Biochemist: What surface does this antibody Fv cover on its target, the Bacillota sporulation protein YabP?

Structural biologist: Two stretches of strand and their adjoining loops, where hydrophobic side chains lie among asparagines, acidic residues and accessible backbone. Every structure and outcome here is a computed prediction, unconfirmed by experiment.

Biochemist: These are the sequences, numbered sequentially along each chain rather than by an antibody scheme.

Target: MNDDLANLGQNIILEDRSKLSISGVEQVDNFNENTISLGTVRGGITIKGEDLNISKLNLEDGNVIIDGTINSITYINKEATGGKGGGFLGKMFK

Starting Fv: VH: DVQLQESGPSLVKPSQTLSLTCSVTGDSITSGAWSWIRKFPGNRLEYMGYVLSDRQPDYNPSLKSRISITRDTSKNQYYLDLNSVTTEDTATYYCANGGLRYWGQGTLVTVSA VL: DIVLTQSPATLSVTPGNSVSLSCRASQSIENLLHWYQQKSHESPRLLIKAASTLLSGIPSRFSGSGSGTDFTLSINSVETEDFGMYFCQQNLQNIRTFGGGTKLEIK

Computed backbone of the complex, before any changes:
């Protein structure tokens, strides 16, 4: 199969504002109870919420399940730059 | 409901590799991040790193030239390898889930000639 | 690098009295501060997550407050089983850090 994750499209499924399933995920850049930041085939995604937890992660098929209270789901291109290796801002946080 | 258990040697000689196993029951290790923490004599805790997937471990910069955290999903286990140990690596080693809610009982590893 | 500074290093108290333990972060960590108790020969026990959320099974005499850089763990009417080490831990950065601890001991 010559397809990559980008050719499969991306789905975001939110159940009861408490279980979030995302496909096309390539990396996890940040994760804590308030914020989960993902690099995806459609750009960076920032999830804001409360008591967030990654309950399932399979980067081979690009699927992530997040539990918690979901407040927002935002595509953010500049924070999830694919050209900077891993999504860290280097030493900016010192 | 989640239980973690460290296993491995209690004595390691300087310059050798310290290798520990964490066995997890009550949850799958594909669920989130899985951590290693150590406590030195004198009660200082150090977060060593985590594994989130086979391709996305992350390590405390103070250890990153010497540490490897890997997993085996078929055994529901994850591992710590710490290379080139010295007596300063003597500590109690804990495994814990990503939220640091569930901890193993800890295993004391002494590095001594 | 987020440094957590706990004070005091040692706190001596007579059971029945109330105490407050301080944790100060070198930069804002929002409410992403956890508190742990560790007794001799035991694993750390999570008491409070997200600065103020008390975990199930933890006695209500424990409470947490603060946000940003200044955080407090309060124990109302200390009991004998409360003596031991208390650690704060920041959960903002993926590589977590712990404070140096406060030893709570009998006066």

The starting Fv is the template for round 1. Suppose VH A33Y + VL N91T + VL N94Y were introduced. What would happen to binding?

Structural biologist: It would probably weaken greatly, and no reliable pose emerges. In the template, VH A33 and VL N94 touch target F31. VL N94 also hydrogen-bonds to the backbone of target D29 and F31, and VL N91 to target N32 and E33. Tyrosines may crowd this region, but no single substitution can be blamed.

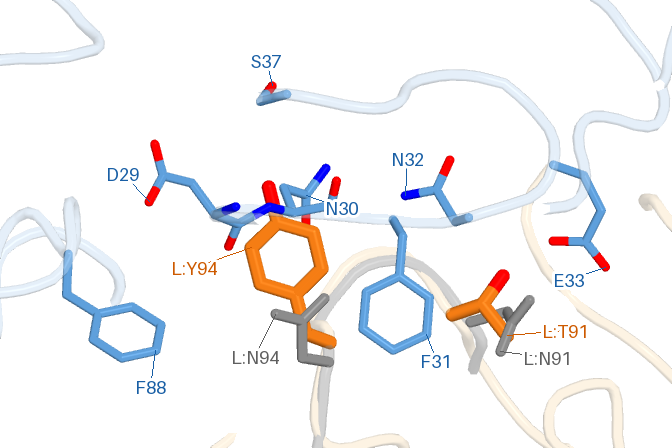
VL N94Y + VL N91T overlaid on the template pose near target D29, F31, N32 and E33, with old side chains gray, new ones orange and target residues blue. Only one of the repeated predictions is pictured each time, with dashes for its possible hydrogen bonds; a bond that most other predictions lack is treated as absent in the text.

Biochemist: In round 2, does VL N31T + VL L32V + VL H34N + VL N91F disrupt association?

Structural biologist: Yes, severe disruption is predicted, with no trustworthy placement. VL N31 hydrogen-bonds to target N34, VL H34 and N91 to target E33, and VL L32 lies against target N32, E33 and N34. Altering them together plausibly removes the grip on that polar turn.

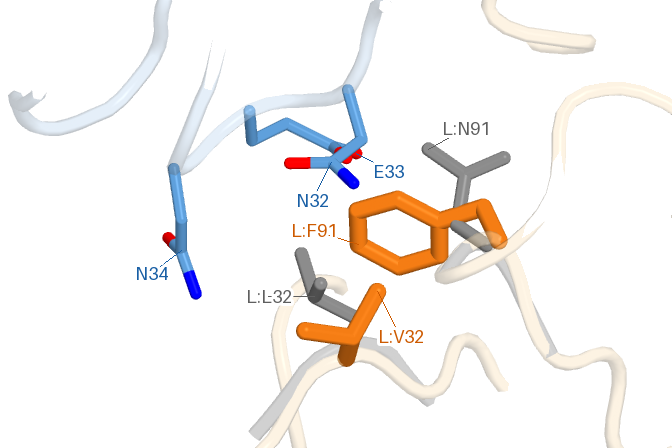
VL N91F + VL L32V overlaid on the template pose beside target N32, E33 and N34.

Biochemist: Is round 3, VH P57G + VL N91S + VL L92Y + VL R96K, likely to strengthen binding?

Structural biologist: Yes, likely, and it becomes the template. In CDR-L3, the smaller S91 keeps the hydrogen bond to target E33 but drops the backbone bond to target N32, while Y92 retains its own. VL K96 only grazes target F31, whose backbone the arginine bonded, and VL H34 releases target E33. VH 57 has no steady contact either way. These losses don't explain the gain.

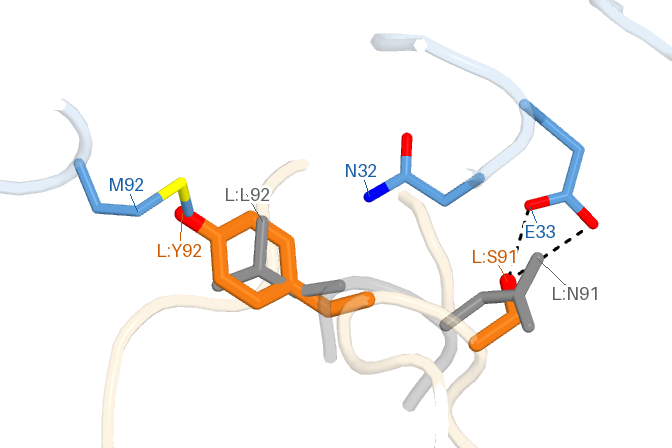
VL N91S + VL L92Y near target N32, E33 and M92.

Biochemist: For round 4, suppose we introduce VH Y50I + VH S53A + VL Y92F. What happens?

Structural biologist: Predicted binding falls steeply, and the pose becomes uncertain. VH Y50 rests against target F31, VH S53 skims target L57 and L59, and VL Y92 bonds to target N32 through its backbone. Each substitution removes a hydroxyl, but the reshaping beside target F31 could equally be responsible.

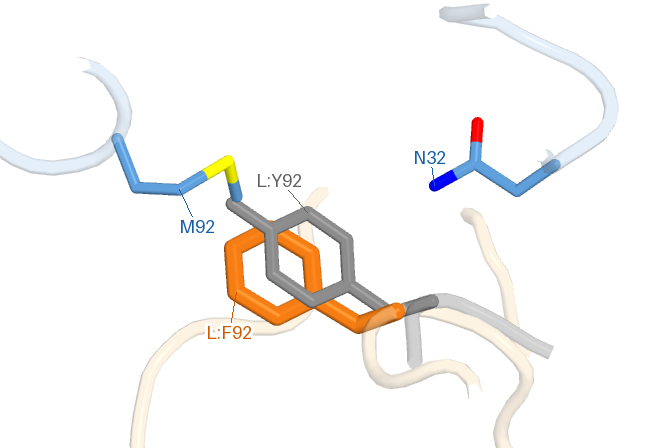
VL Y92F overlaid on the template pose near target N32 and M92.

Biochemist: Does round 5, VH G32F + VH Y50W + VL L32T + VL Y92L, disrupt association?

Structural biologist: Yes, heavily in the prediction, which finds no dependable pose. VH G32 makes a main-chain hydrogen bond with target I54, a close approach that phenylalanine may obstruct. Tryptophan adds bulk beside target F31, threonine shortens the cover over target N32 to N34, and VL 92 reverts to leucine. Their effects are inseparable.

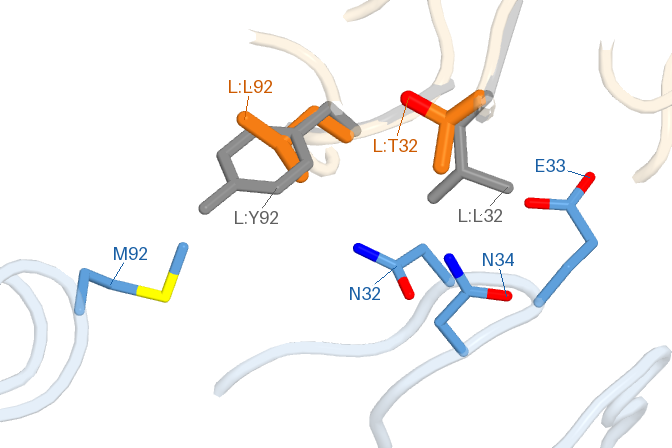
VL L32T + VL Y92L overlaid on the template pose near target N32, E33, N34 and M92.

Biochemist: Is VL L55M, in round 6, likely to strengthen binding?

Structural biologist: No, it is probably neutral, so the template stays. Neither hydrophobic side chain at this CDR-L2 position steadily touches the target.

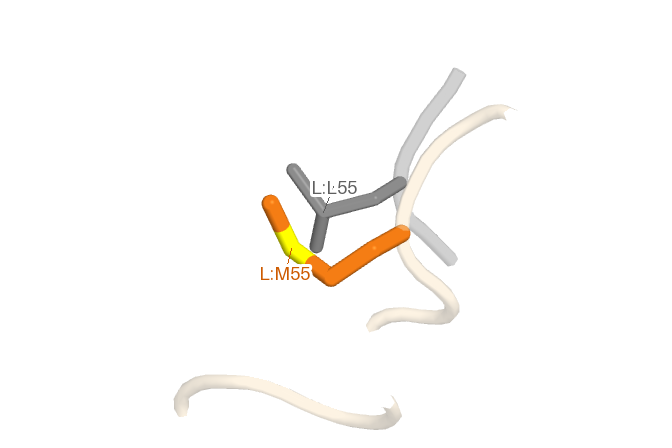
VL L55M, with no target residue close enough to be drawn.

Biochemist: Suppose round 7 introduces VH G99Q. What happens to binding?

Structural biologist: It would likely improve, and this is the new template. The CDR-H3 glycine makes no lasting contact, whereas glutamine reaches target N53. A long, uncharged polar side chain seems to suit the space beside that asparagine.

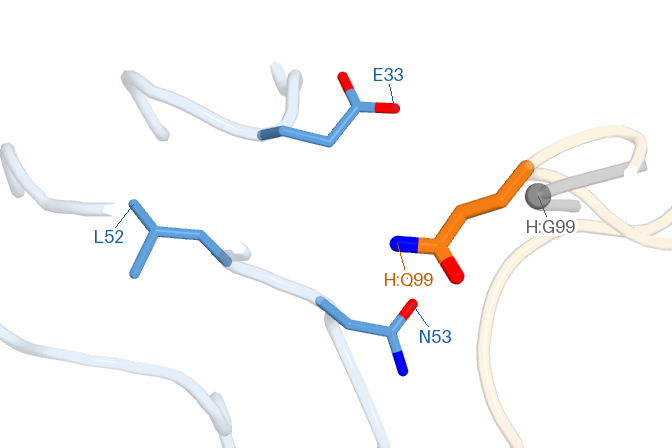
VH G99Q near target E33, L52 and N53.

Biochemist: Does VH S31Y disrupt association in round 8?

Structural biologist: Yes, association is predicted to weaken. The CDR-H1 serine hydrogen-bonds to the backbone of target S55, while tyrosine simply leans against target S55 and K56. Added bulk apparently fails to replace a short polar link to the strand.

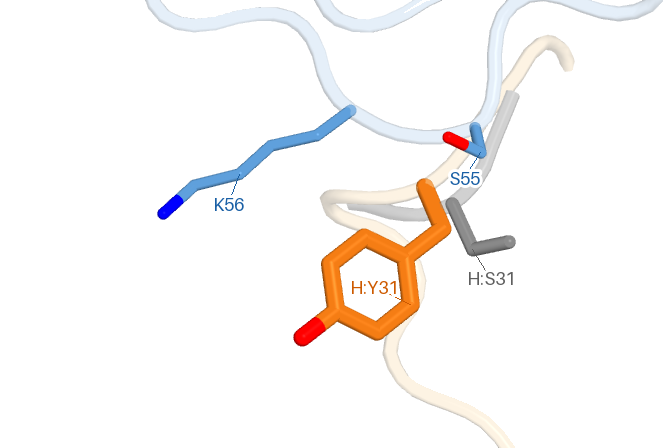
VH S31Y beside target S55 and K56.

Biochemist: Is round 9, VL L32Y, likely to strengthen binding?

Structural biologist: No, it probably weakens it greatly. Tyrosine keeps target N32 and N34 and hydrogen-bonds to target T35, but loses leucine's contact with target E33. The pose shifts, and despite new contacts elsewhere, VH S31, S53 and Q99 lose target S55, L59 and N53 respectively. The ring seems too large to fit without displacing VH.

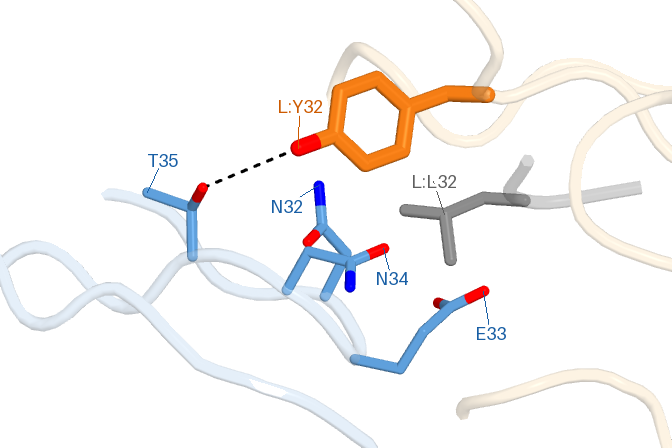
VL L32Y beside target N32, E33, N34 and T35.

Biochemist: Suppose round 10 brings VH A33D + VH Y50F + VH Q99N. What happens?

Structural biologist: Binding would probably weaken. VH D33 and F50 still touch target F31, but the shorter VH N99 loses target N53. The pose moves, with VH Q56 replacing VH S53 against target L59. Both the lost reach and a charge beside an aromatic ring are plausible costs.

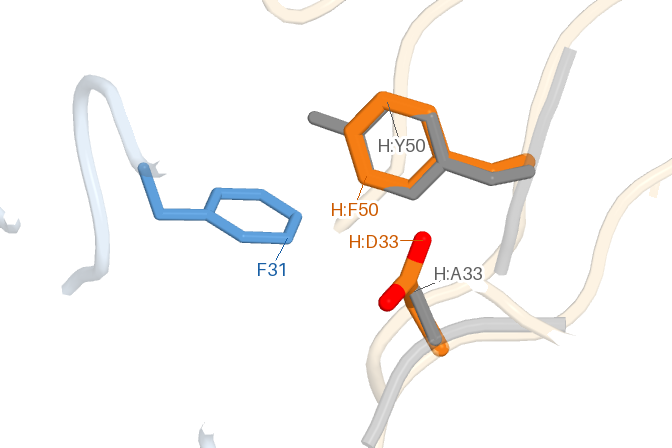
VH Y50F + VH A33D around target F31.

Biochemist: In round 11, does VH S31L + VH R55I + VL N94Y disrupt association?

Structural biologist: Yes, the predicted loss is large. VH R55 forms a salt bridge with target E60, whereas isoleucine just brushes target L59. VH L31 touches target S55 without serine's hydrogen bond, and VL Y94 loses the bonds to the backbone of target D29 and F31. VH G32 gains a main-chain bond, but surrendering those polar links probably outweighs it.

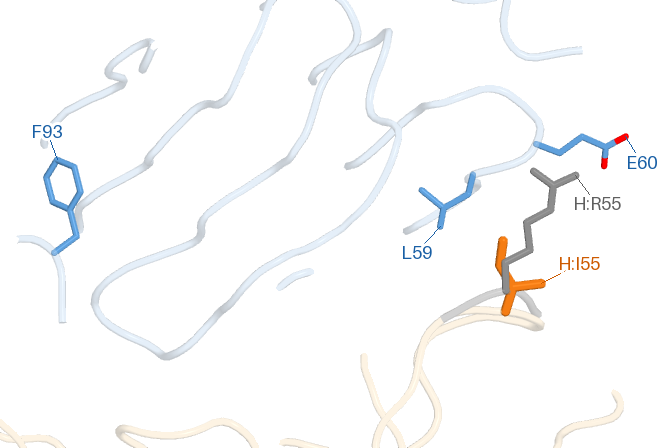
VH R55I near target L59, E60 and F93.

Biochemist: Is round 12, VH T30E + VH G57V + VH D58E + VL K96F, likely to strengthen binding?

Structural biologist: No, it probably weakens it sharply. Like the threonine, VH E30 only skims the target, forming no salt bridge with target K56. VH 57 and 58 remain without steady contacts, VL 96 loses its faint touch on target F31, and VH Q56 leaves target Q27. These small changes hardly explain the drop.

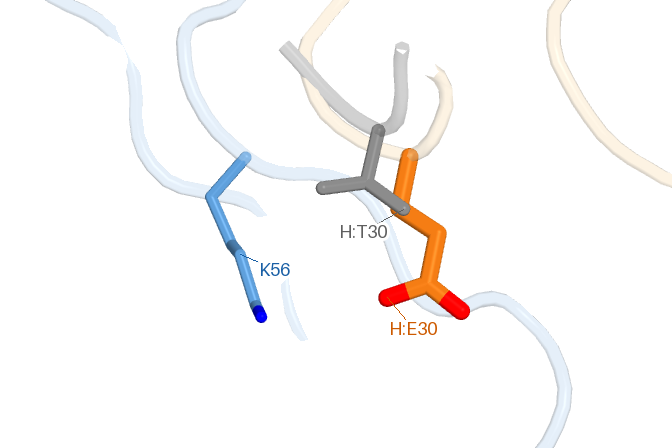
VH T30E near target K56.

Biochemist: Suppose VH A33P + VL L32H + VL S91Y were introduced in round 13. What happens?

Structural biologist: Binding would probably be much weaker. VH P33 still meets target F31, but VL H32 keeps only target N34. VL Y91 trades the hydrogen bond to target E33 for bonds to target N32 and N34. The VH contacts lost in round 9 go again, suggesting that rings at this turn unsettle the wider interface.

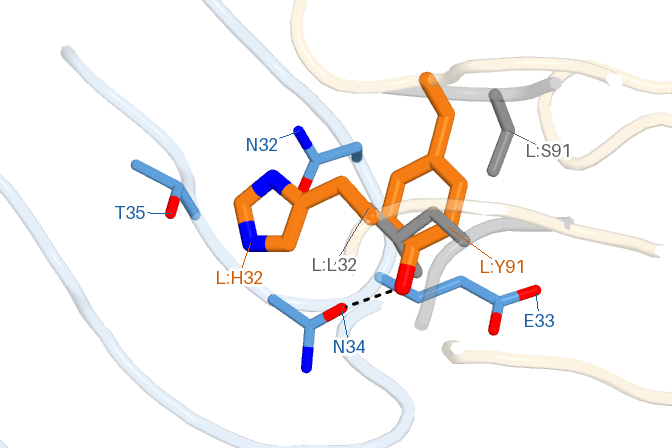
VL L32H + VL S91Y beside target N32, E33, N34 and T35.

Biochemist: Does round 14, VH T30V + VH G57V + VL Y92S + VL N94F, disrupt association?

Structural biologist: Yes, a major loss is expected. The VH substitutions involve little direct contact, and VL S92 keeps the backbone bond to target N32. VL F94 lies along target D29 to F31 but cannot make asparagine's side-chain hydrogen bonds, and VH A33 loses target F31. VL 94 is a reasonable suspect, though never changed alone.

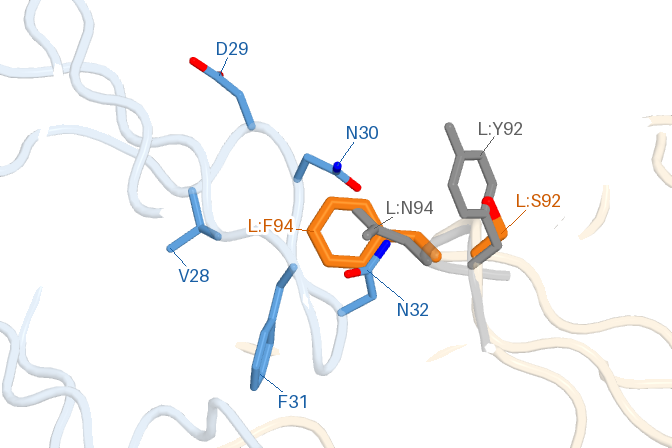
VL N94F + VL Y92S along target V28 to N32.

Biochemist: Is VH G32S + VH L52W + VH G57L, in round 15, likely to strengthen binding?

Structural biologist: No, it probably weakens it. VH S32 loses glycine's main-chain bond to target I54. VH L52 sits among target V28, F31 and L57, whereas tryptophan keeps only target L57 and adds target I54. VH 57 still has no steady contact. The pose shifts, perhaps because the larger residues fit less closely.

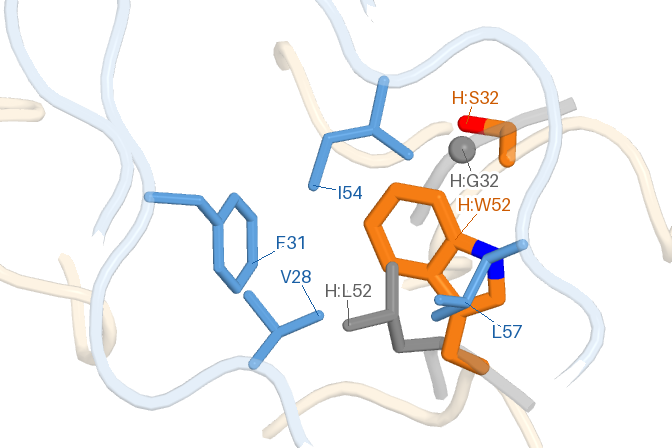
VH L52W + VH G32S near target V28, F31, I54 and L57.

Biochemist: Suppose round 16 introduces VH Y50L + VH G57P + VL L55M. What happens?

Structural biologist: Binding would likely improve, making this the template. VH L50 keeps contact with target F31, while the restored VH P57 and VL M55 have no steady partner. The pose shifts: VH G32 switches its main-chain bond from target I54 to S55, VH L52 gains target I54, and VH S53 bonds to the backbone of target L57. VH S31 loses its bond to target S55, and VH A33 leaves target F31. The smaller leucine may permit this reseating, though proline could contribute.

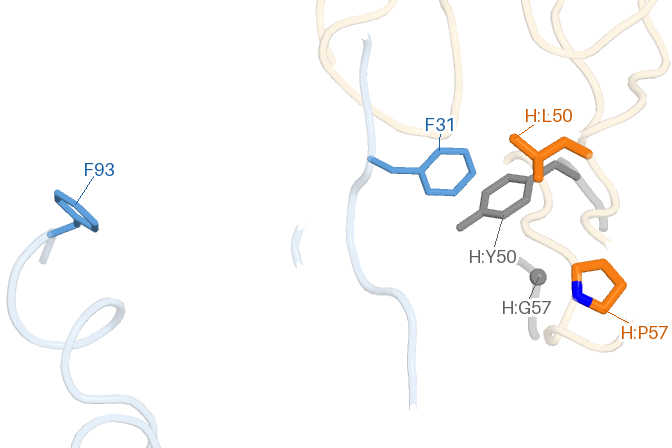
VH Y50L + VH G57P near target F31 and F93.

Biochemist: Does round 17, VH G32P + VH D58N + VL Q93G, disrupt association?

Structural biologist: Yes, severely according to the prediction. VH P32 touches target I54, S55 and L57, but proline has no backbone NH, and the bond to target S55 disappears. VH 58 and VL 93 lose slight contacts with target F31 and N30. VH L52, S53 and D54 also lose contacts along that strand, suggesting it no longer seats properly.

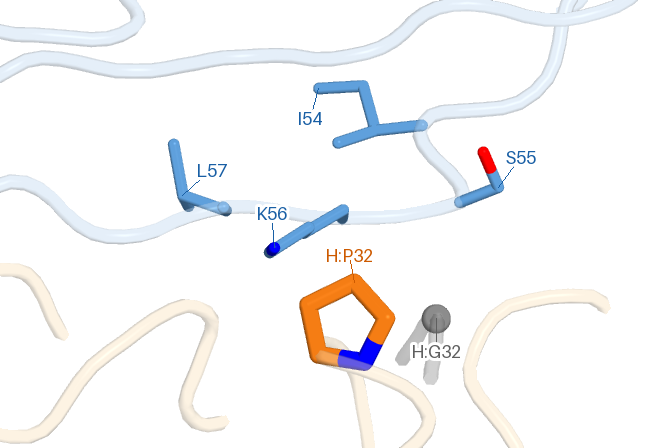
VH G32P beside target I54, S55, K56 and L57.

Biochemist: Which design is best overall?

Structural biologist: The round 16 template, with a confidently modelled interface and far better predicted binding than the start. It carries VH Y50L + VH G99Q + VL L55M + VL N91S + VL L92Y + VL R96K.

Final Fv: VH: DVQLQESGPSLVKPSQTLSLTCSVTGDSITSGAWSWIRKFPGNRLEYMGLVLSDRQPDYNPSLKSRISITRDTSKNQYYLDLNSVTTEDTATYYCANGQLRYWGQGTLVTVSA VL: DIVLTQSPATLSVTPGNSVSLSCRASQSIENLLHWYQQKSHESPRLLIKAASTLMSGIPSRFSGSGSGTDFTLSINSVETEDFGMYFCQQSYQNIKTFGGGTKLEIK

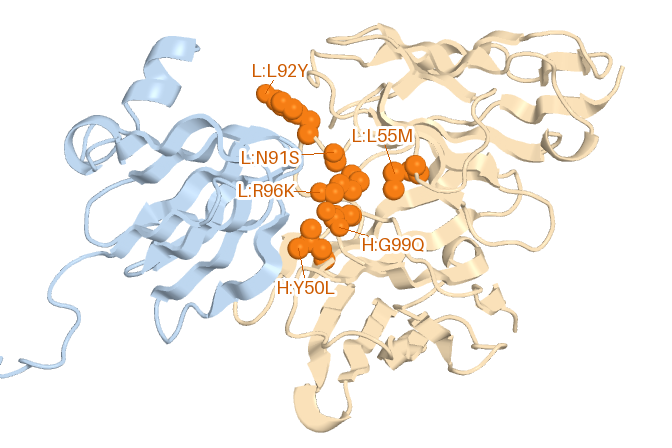
The whole final complex, with the target pale blue, the binder pale orange and side chains that differ from the start as orange spheres.

Biochemist: What does this target want from a binder?

Structural biologist: The predictions favor compact hydrophobic contacts surrounded by hydrogen bonds, often to the target's backbone. VH L50 and L52 meet target F31, with VH L52 also covering target I54 and L57. Glycine at VH 32 pairs with the strand, and polar VH S53, D54 and R55 bond to backbone at target L57, L59, E60, V28 and D29. Glutamine is favored over glycine at VH 99, although its contact with target N53 is not prominent in the final model.

On VL, the predictions favor leucine at 32 against the polar turn, E30 and N31 bonding to target N34, a small polar residue at 91 for target E33, and asparagine at 94 for the backbone around target F31. The backbone of VL Y92 bonds to target N30 and N32, and VL K49 forms a salt bridge with target D51.

The clearest things to avoid are tyrosine at VL 32 or VH 31, each unfavorable alone. Replacing VH G32 or putting aromatics at VL 91 or 94 also looks risky, though that evidence comes only from combined substitutions.